Substitutions in a nanobody modelled against a response regulator receiver domain

The target was a response regulator receiver domain-containing protein from Flavobacterium.

Target sequence: MVFYADDDGDDLEVFTDIVSGLGRKVMTFSYGDALISQLKNPPPAAGIIFLDINMPLRSGFDILEEIRAAEHWRDLPVVMLSTSDNPDNVKKCMMLGANFYICKSPNFKKLSQSISRALTINWEVFQPSEKEFFCT

Starting nanobody, numbered sequentially along the chain: DVQLVESGGGVVQPGGSLRLSCVASGYSLRGILVGWYRQAPGKEREKVAHINPRYITDYADSAKGRFTISRDESKNTVYLQMNSLRPEDTAAYYCRAERLSLDEDYWGQGTLVTVSS

Folding the sequences together gives this model.
Amino acid sequence: MVFYADDDGDDLEVFTDIVSGLGRKVMTFSYGDALISQLKNPPPAAGIIFLDINMPLRSGFDILEEIRAAEHWRDLPVVMLSTSDNPDNVKKCMMLGANFYICKSPNFKKLSQSISRALTINWEVFQPSEKEFFCT
Amino acid sequence: DVQLVESGGGVVQPGGSLRLSCVASGYSLRGILVGWYRQAPGKEREKVAHINPRYITDYADSAKGRFTISRDESKNTVYLQMNSLRPEDTAAYYCRAERLSLDEDYWGQGTLVTVSS
């Protein structure tokens, strides 16, 4: 199951369309703590998590930090999906333990390609360099 | 609320080895970025190494191939194994824990490493 947390309803719809079009099941959350609650109460369990950074109450940074603090979730793939291409934000996500960073593209085809790549990577063996971490 | 205590420093000859330890209390190191910094006399503090929650390491060029950072979350401890020590490695070594989600960081008091013949 693919999980995605973002407070932007349009972004949730676009993501759902993309992931469903790739033949994967998706569950979306309008804020980070809803995603955390679902992780604590499977089924469904997450196979991969996508996080927006700017969310109400707790940021994607806060949510990522909580996921990595729990031993049983430490190895869950987490992909940051954000409008920001700020190198400081990208580096911060890498240091917090995200697996990948996608800058949201207004181009649907580019966004779909980036999400598809994240869904096909074998995160058990792929350790990105700083250059490979950021997907344009 | 995070307290960091370094140990393992001392005097060693060139080519020798030391293992530094940093024990945290008041907060679990699981889920946060931890690292080692050093400051030689008359110089600015510089990064030596850090290790993130997924055990991804990053080393300063001066440390690559000689130093190894690791963590043991059951002991709430981070280590720096220093091999092939050189006189230019002489410095006070500081442990740093960074809660990046809150833009907060914590420093230990430091442990002195002296490399001299």
């Amino acid at each position: 199951m693919v999980f995605y947390a973002d407070d932007d309803g349009d972004d949730l719809e676009v993501f759902t369309d993309i992931v469903s079009g790739l033949g994967r099941k998706v569950m979306t959350f309008s804020y980070g703590d809803a995603l955390i609650s679902q992780l604590k109460n499977p089924p469904p369990a997450a196979g991969i998590i996508f996080l927006d950074i700017n969310m109400p109450l707790r940021s994607g940074f806060d949510i990522l930090e909580e996921i990595r603090a729990a031993e049983h979730w430490r190895d869950l793939p987490v992909v940051m999906l954000s409008t920001s291409d700020n190198p400081d934000n990208v580096k911060k996500c890498m240091m917090l333990g995200a697996n990948f960073y996608i800058c949201k593209s207004p181009n649907f085809k580019k966004l779909s390609q980036s999400i598809s790549r994240a869904l096909t990577i074998n995160w058990e063996v792929f350790q990105p360099s700083e250059k490979e971490f950021f997907c344009t | 609320d995070v307290q960091l205590v370094e140990s393992g420093g001392g005097v060693v000859q060139p080519g020798g080895s030391l293992r530094l330890s940093c024990v945290a209390s008041g907060y679990s190191l699981r889920g946060i970025l931890v690292g080692w910094y050093r400051q030689a006399p008359g110089k600015e503090r510089e990064k030596v190494a850090h290790i993130n929650p997924r055990y991804i390491t990053d080393y300063a060029d001066s440390a690559k191939g000689r130093f190894t950072i690791s963590r043991d979350e059951s002991k709430n401890t981070v280590y720096l194994q220093m091999n092939s020590l050189r006189p230019e490695d002489t410095a006070a070594y500081y442990c740093r824990a960074e809660r990046l989600s809150l833009d907060e960081d914590y420093w230990g008091q430091g442990t002195l490493v002296t490399v001299s013949s």

All structures and binding effects described here were predicted by computation, and none was measured.

The variant G31P/R54K ranked far worse than the starting design. Originally, G31 in CDR1 had grazed target E65, R68 and A69, while R54 in CDR2 lay against target R68 and G97. The variant could not be docked reliably. Proline may have strained CDR1, and lysine kept a positive charge beside target R68, but the effects were not separable.

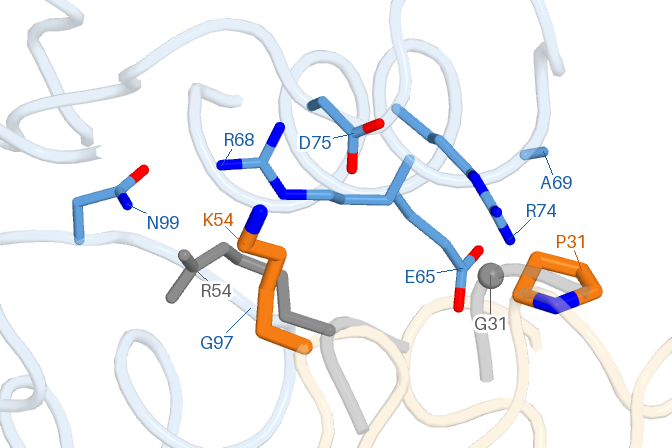
G31P/R54K near target E65, R68, A69 and G97, with old side chains in gray, new ones in orange and target residues in blue. Here and below, any dashes link polar atoms that lie close in one sampled model; the text goes by what most predictions agree on, which may be fewer bonds.

S28T/R54L was predicted to boost binding and became the current lead. In CDR1, T28 rested on target A69, whereas serine had made no lasting contact. L54 kept the packing on target R68 and G97, added N99, and presumably relieved repulsion from R68. Binder R30 gained a hydrogen bond to the target A69 backbone and packing on R74, although binder I56 lost contact with target Q127.

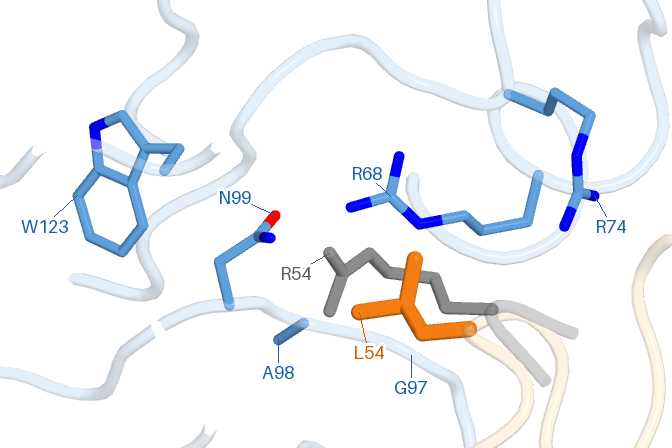
R54L beside target R68, G97 and N99.

With Y55R/D58E, the modelled interface improved, and both CDR2 substitutions were carried forward. D58 had formed no persistent contact, but the longer E58 made a salt bridge with target K91, despite lying near target E130. R55 replaced a tyrosine that only brushed target R74 and put a like charge next to it. The new salt bridge was the more obvious benefit, though neither substitution was tested alone.

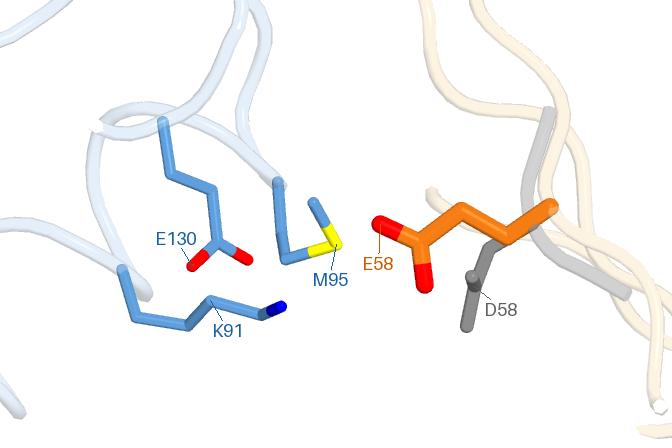
D58E with target K91, M95 and E130.

P53F/R55N was much less likely to bind, by the model, than the current lead. In CDR2, P53 had fitted against target R68, L96 and G97, with its backbone hydrogen-bonded to target R74, and R55 had lain near that same arginine. No dependable complex emerged. Since asparagine removed a like charge, a bulky phenylalanine in place of the compact, rigid proline seemed the likelier problem.

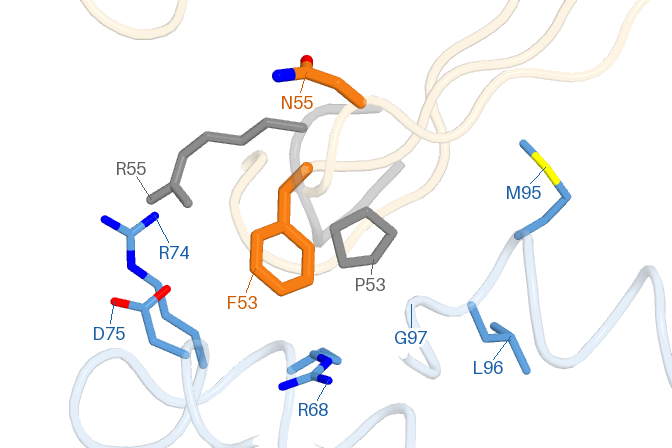
P53F/R55N near target R68, R74, L96 and G97.

Predicted affinity was far lower for R30E/G31F, and the binding mode was uncertain. In the current lead, R30 in CDR1 lay across target A69, E71 and R74 and hydrogen-bonded to the A69 backbone. Glutamate might have suited target R74 but would also have faced the acidic E71. Phenylalanine at position 31 may have been too large for the space beside the target helix.

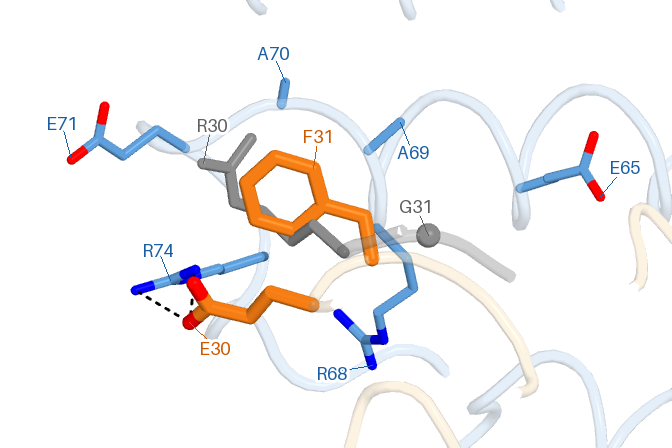
R30E/G31F near target R68, A69, E71 and R74.

R30W/L54D also ranked far worse, with no convincing placement on the target. A rigid indole was unlikely to reproduce the reach and hydrogen bonding of binder R30 around target A69. Aspartate at position 54 offered a charge complementary to target R68, but gave up the nonpolar surface that leucine had laid on R68, G97 and N99. Either loss could have been responsible.

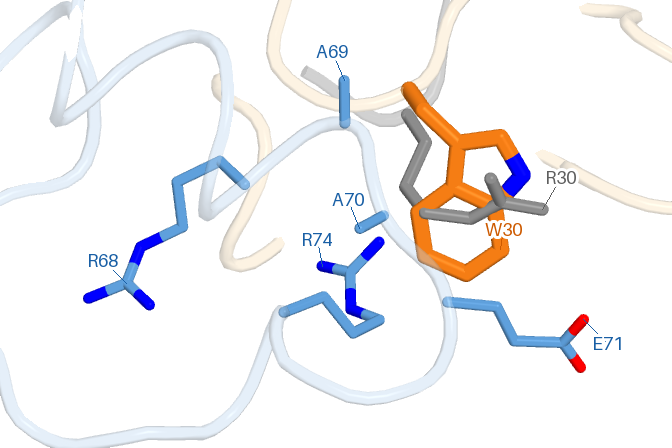
R30W laid onto the earlier design's pose, near target A69, E71 and R74.

The CDR3 variant L102K/D103W was predicted to diminish binding. K102 formed a salt bridge with target D62, which leucine had scarcely reached. W103, however, made only glancing contact with target K92, where aspartate had formed a salt bridge. Binder E58 also lost its pairing with target K91, while framework E73 gained packing on target R74. The lost charge pairs appeared to outweigh the gains.

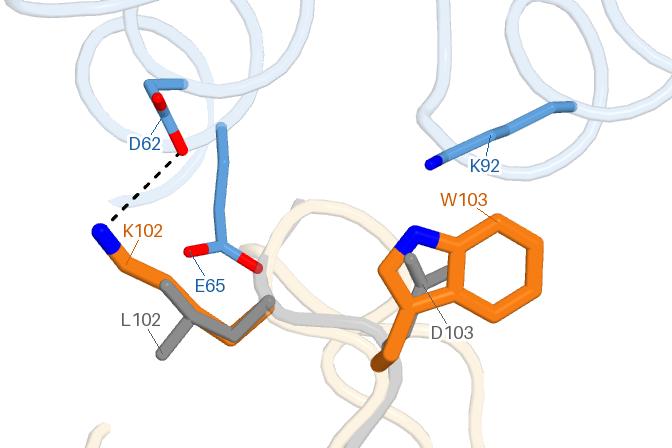
L102K/D103W with target D62 and K92.

For G31L/L54G, predicted affinity fell sharply and the model settled on no reliable arrangement. Leucine added bulk where binder G31 had lightly touched target E65, R68 and A69. Glycine removed the side chain that had covered target R68, G97 and N99, and may have loosened CDR2. Crowding at one site and a gap at the other were both plausible.

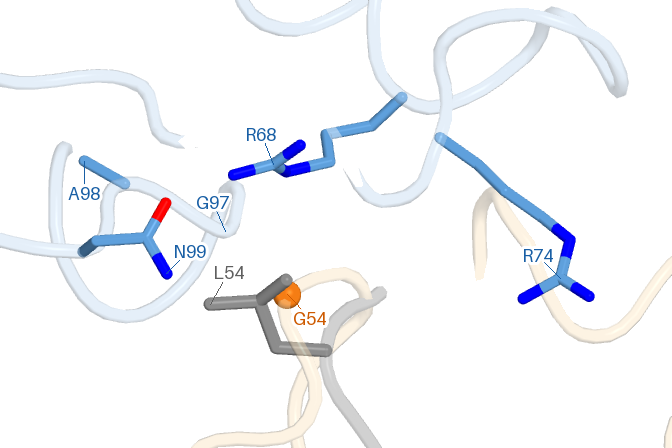
L54G beside target R68, G97 and N99.

T28S/L54R, which restored two starting residues, ranked far worse than the current lead. S28 no longer held target A69, and R54 again brought a positive charge close to target R68 while losing contact with N99. Binder I56 recovered target Q127, but binder R30 lost its hydrogen bond to target A69 and its packing on E71 and R74. This reversal supported the T28/L54 pair and suggested that it helped to seat R30.

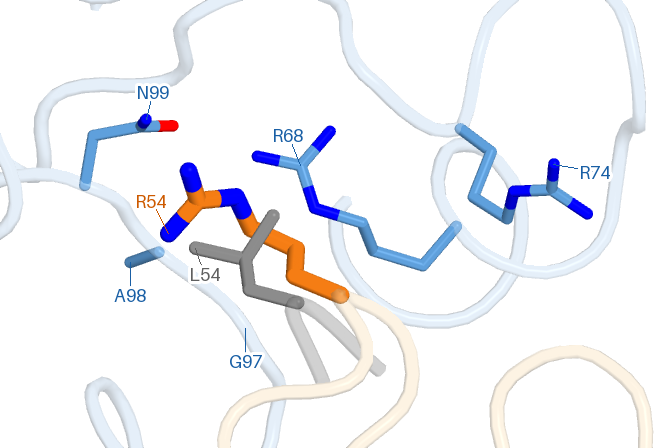
L54R beside target R68, G97 and N99.

By the model, G31D/R99H/D103Q was far less likely to bind, and its position on the target was unresolved. In CDR3, R99 and D103 had formed salt bridges with target E65 and K92, respectively. A largely neutral histidine and an uncharged glutamine would be expected to replace them poorly. D31 would also have introduced a negative charge near target E65, so each substitution was a possible contributor.

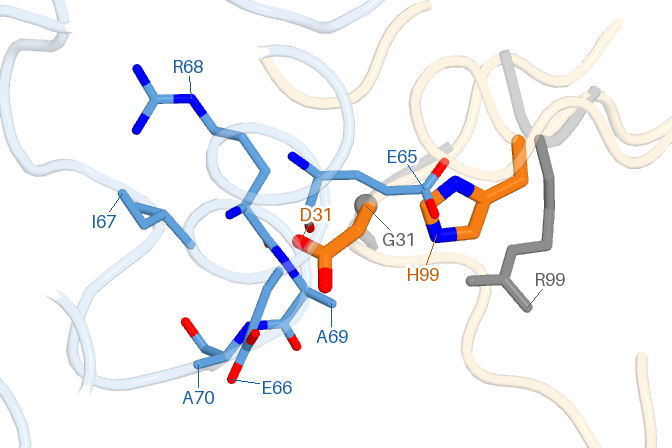
G31D/R99H laid onto the earlier design's pose, near target E65, R68 and A69.

The CDR1 variant Y27F/L33D was predicted to diminish binding severely and gave no trustworthy complex. Y27 had been in only marginal contact with target E65 and A69, and phenylalanine removed just its hydroxyl. L33 had packed against target M95. Placing a carboxylate against that hydrophobic side chain was probably the more costly change.

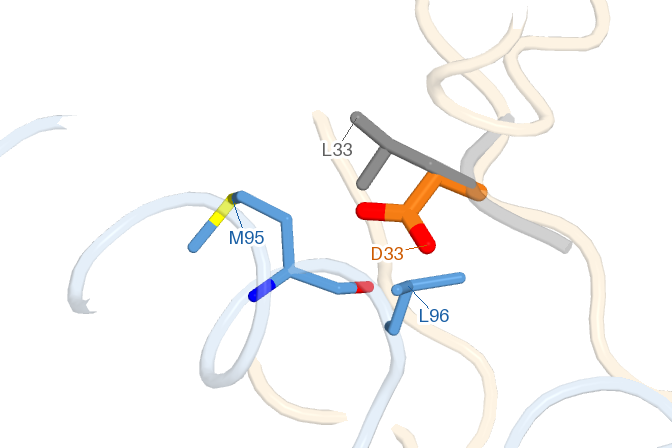
L33D laid onto the earlier design's pose, near target M95 and L96.

The modelled interface deteriorated with Y27N/L54Q. N27 did not maintain even the light contacts of the tyrosine. Q54 hydrogen-bonded to target R68 and still packed on R68 and G97, but no longer on N99. Binder R30 lost its hydrogen bond to target A69 and its packing on R74, and binder P53 drew away from target G97. The added polar contact apparently did not compensate for looser packing.

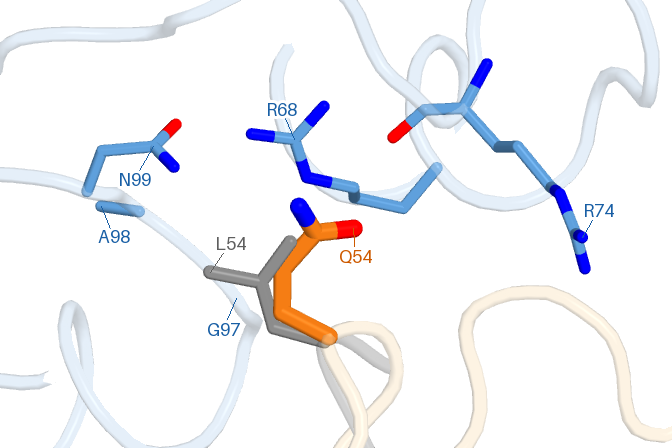
L54Q beside target R68, G97 and N99.

Predicted affinity was higher for G31A/I32L/L102K, which became the current lead. The methyl group of A31 packed on target R68 and A69, suggesting room for a small side chain. L32 made no stable contact, where isoleucine had grazed target E65. K102 again paired with target D62, this time with binder D103 retained. Binder Y27 and R30 gained packing on target E65 and R68, respectively, although the salt bridge between binder E58 and target K91 was lost. The benefit could not be assigned to any single substitution.

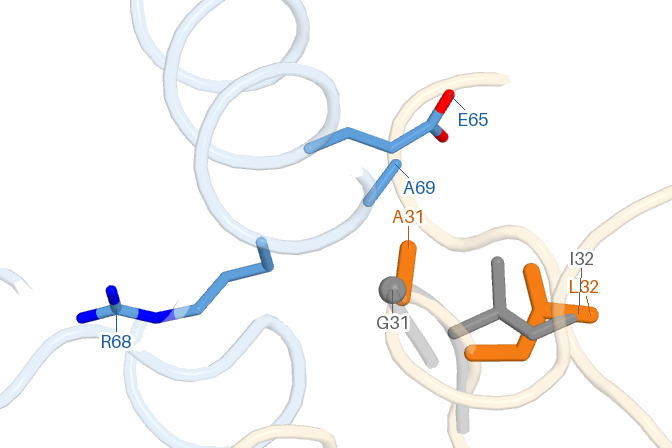
G31A/I32L near target E65, R68 and A69.

R30Q/P53S ranked worse than the current lead. Q30 hydrogen-bonded to target R74 and to the backbone of R68 and A69, but lacked the arginine's packing on R68 and E71. S53 kept the backbone hydrogen bond to target R74 and added a bond to the L96 backbone, while giving up packing on L96 and G97. Here too, hydrogen bonds seemed a poor exchange for close packing.

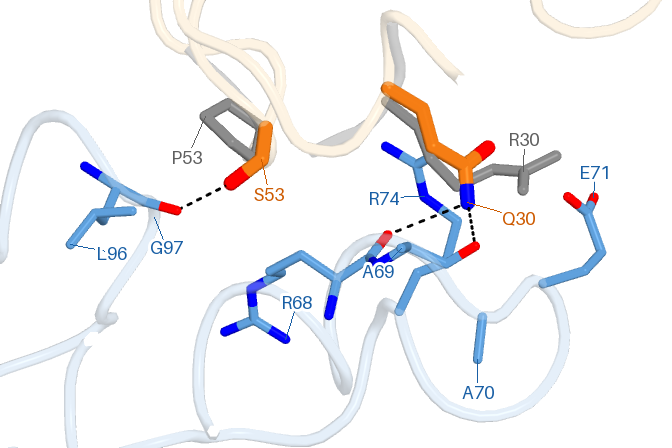
R30Q/P53S with target R68, A69, R74, L96 and G97.

With R30S/S101K, the modelled interface deteriorated greatly. S30 hydrogen-bonded to the target R68 backbone and touched R74, but lost packing on R68, A69 and E71. In CDR3, K101 stayed on target F61 and formed a salt bridge with D62, yet lost the serine's hydrogen bond and packing with E65. Binder P53 also lost its backbone bond to target R74. Binder R55 and R71 were no longer near that like charge, but the relief was evidently insufficient.

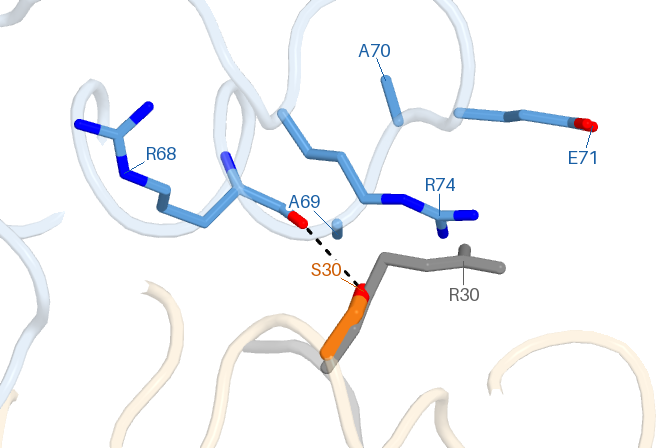
R30S near target R68, A69, E71 and R74.

The best design overall carried S28T/G31A/I32L/R54L/Y55R/D58E/L102K. It ranked far better than the starting nanobody, and its interface was predicted with confidence.

Final sequence: DVQLVESGGGVVQPGGSLRLSCVASGYTLRALLVGWYRQAPGKEREKVAHINPLRITEYADSAKGRFTISRDESKNTVYLQMNSLRPEDTAAYYCRAERLSKDEDYWGQGTLVTVSS

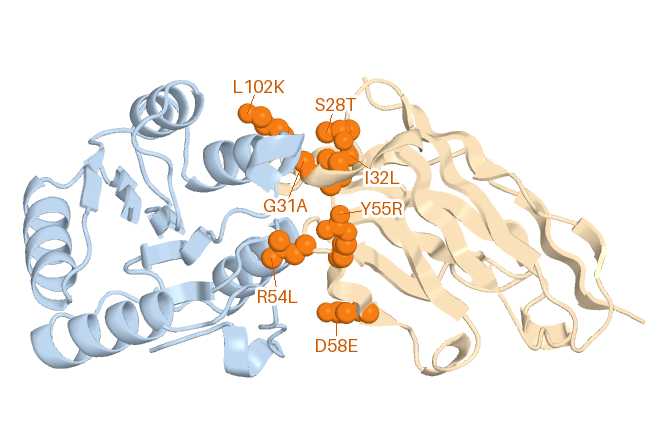
The final complex, with the target in pale blue, the binder in pale orange and side chains that differ from the start as orange spheres.

Taken together, the predictions favored close packing around target R68 and A69 and the patch from M95 to G97, although substitutions were always assessed in combination. In CDR1, the preferred residues were threonine at 28, a long arginine at 30, a small alanine at 31 and a hydrophobic leucine at 33 against target M95. CDR2 did best with proline at 53 and leucine at 54, with binder N52 hydrogen-bonded to the target M94 backbone.

The predictions also favored complementary charges in CDR3, where R99, K102 and D103 paired with target E65, D62 and K92, respectively. Binder Y27 and S101 added hydrogen bonds to target E65, and binder L100 covered target M95 and L96. Nearby like charges were tolerated at target R74, where the final model paired framework E73 with R74 and binder R55 with target D75.

The changes to avoid, by the model, were those seen only in poorer variants: bulky, acidic or proline residues at binder position 31, charged or polar residues or glycine at 54, an acid at 33, and replacement of binder R30, P53 or the CDR3 residues facing target E65 and K92.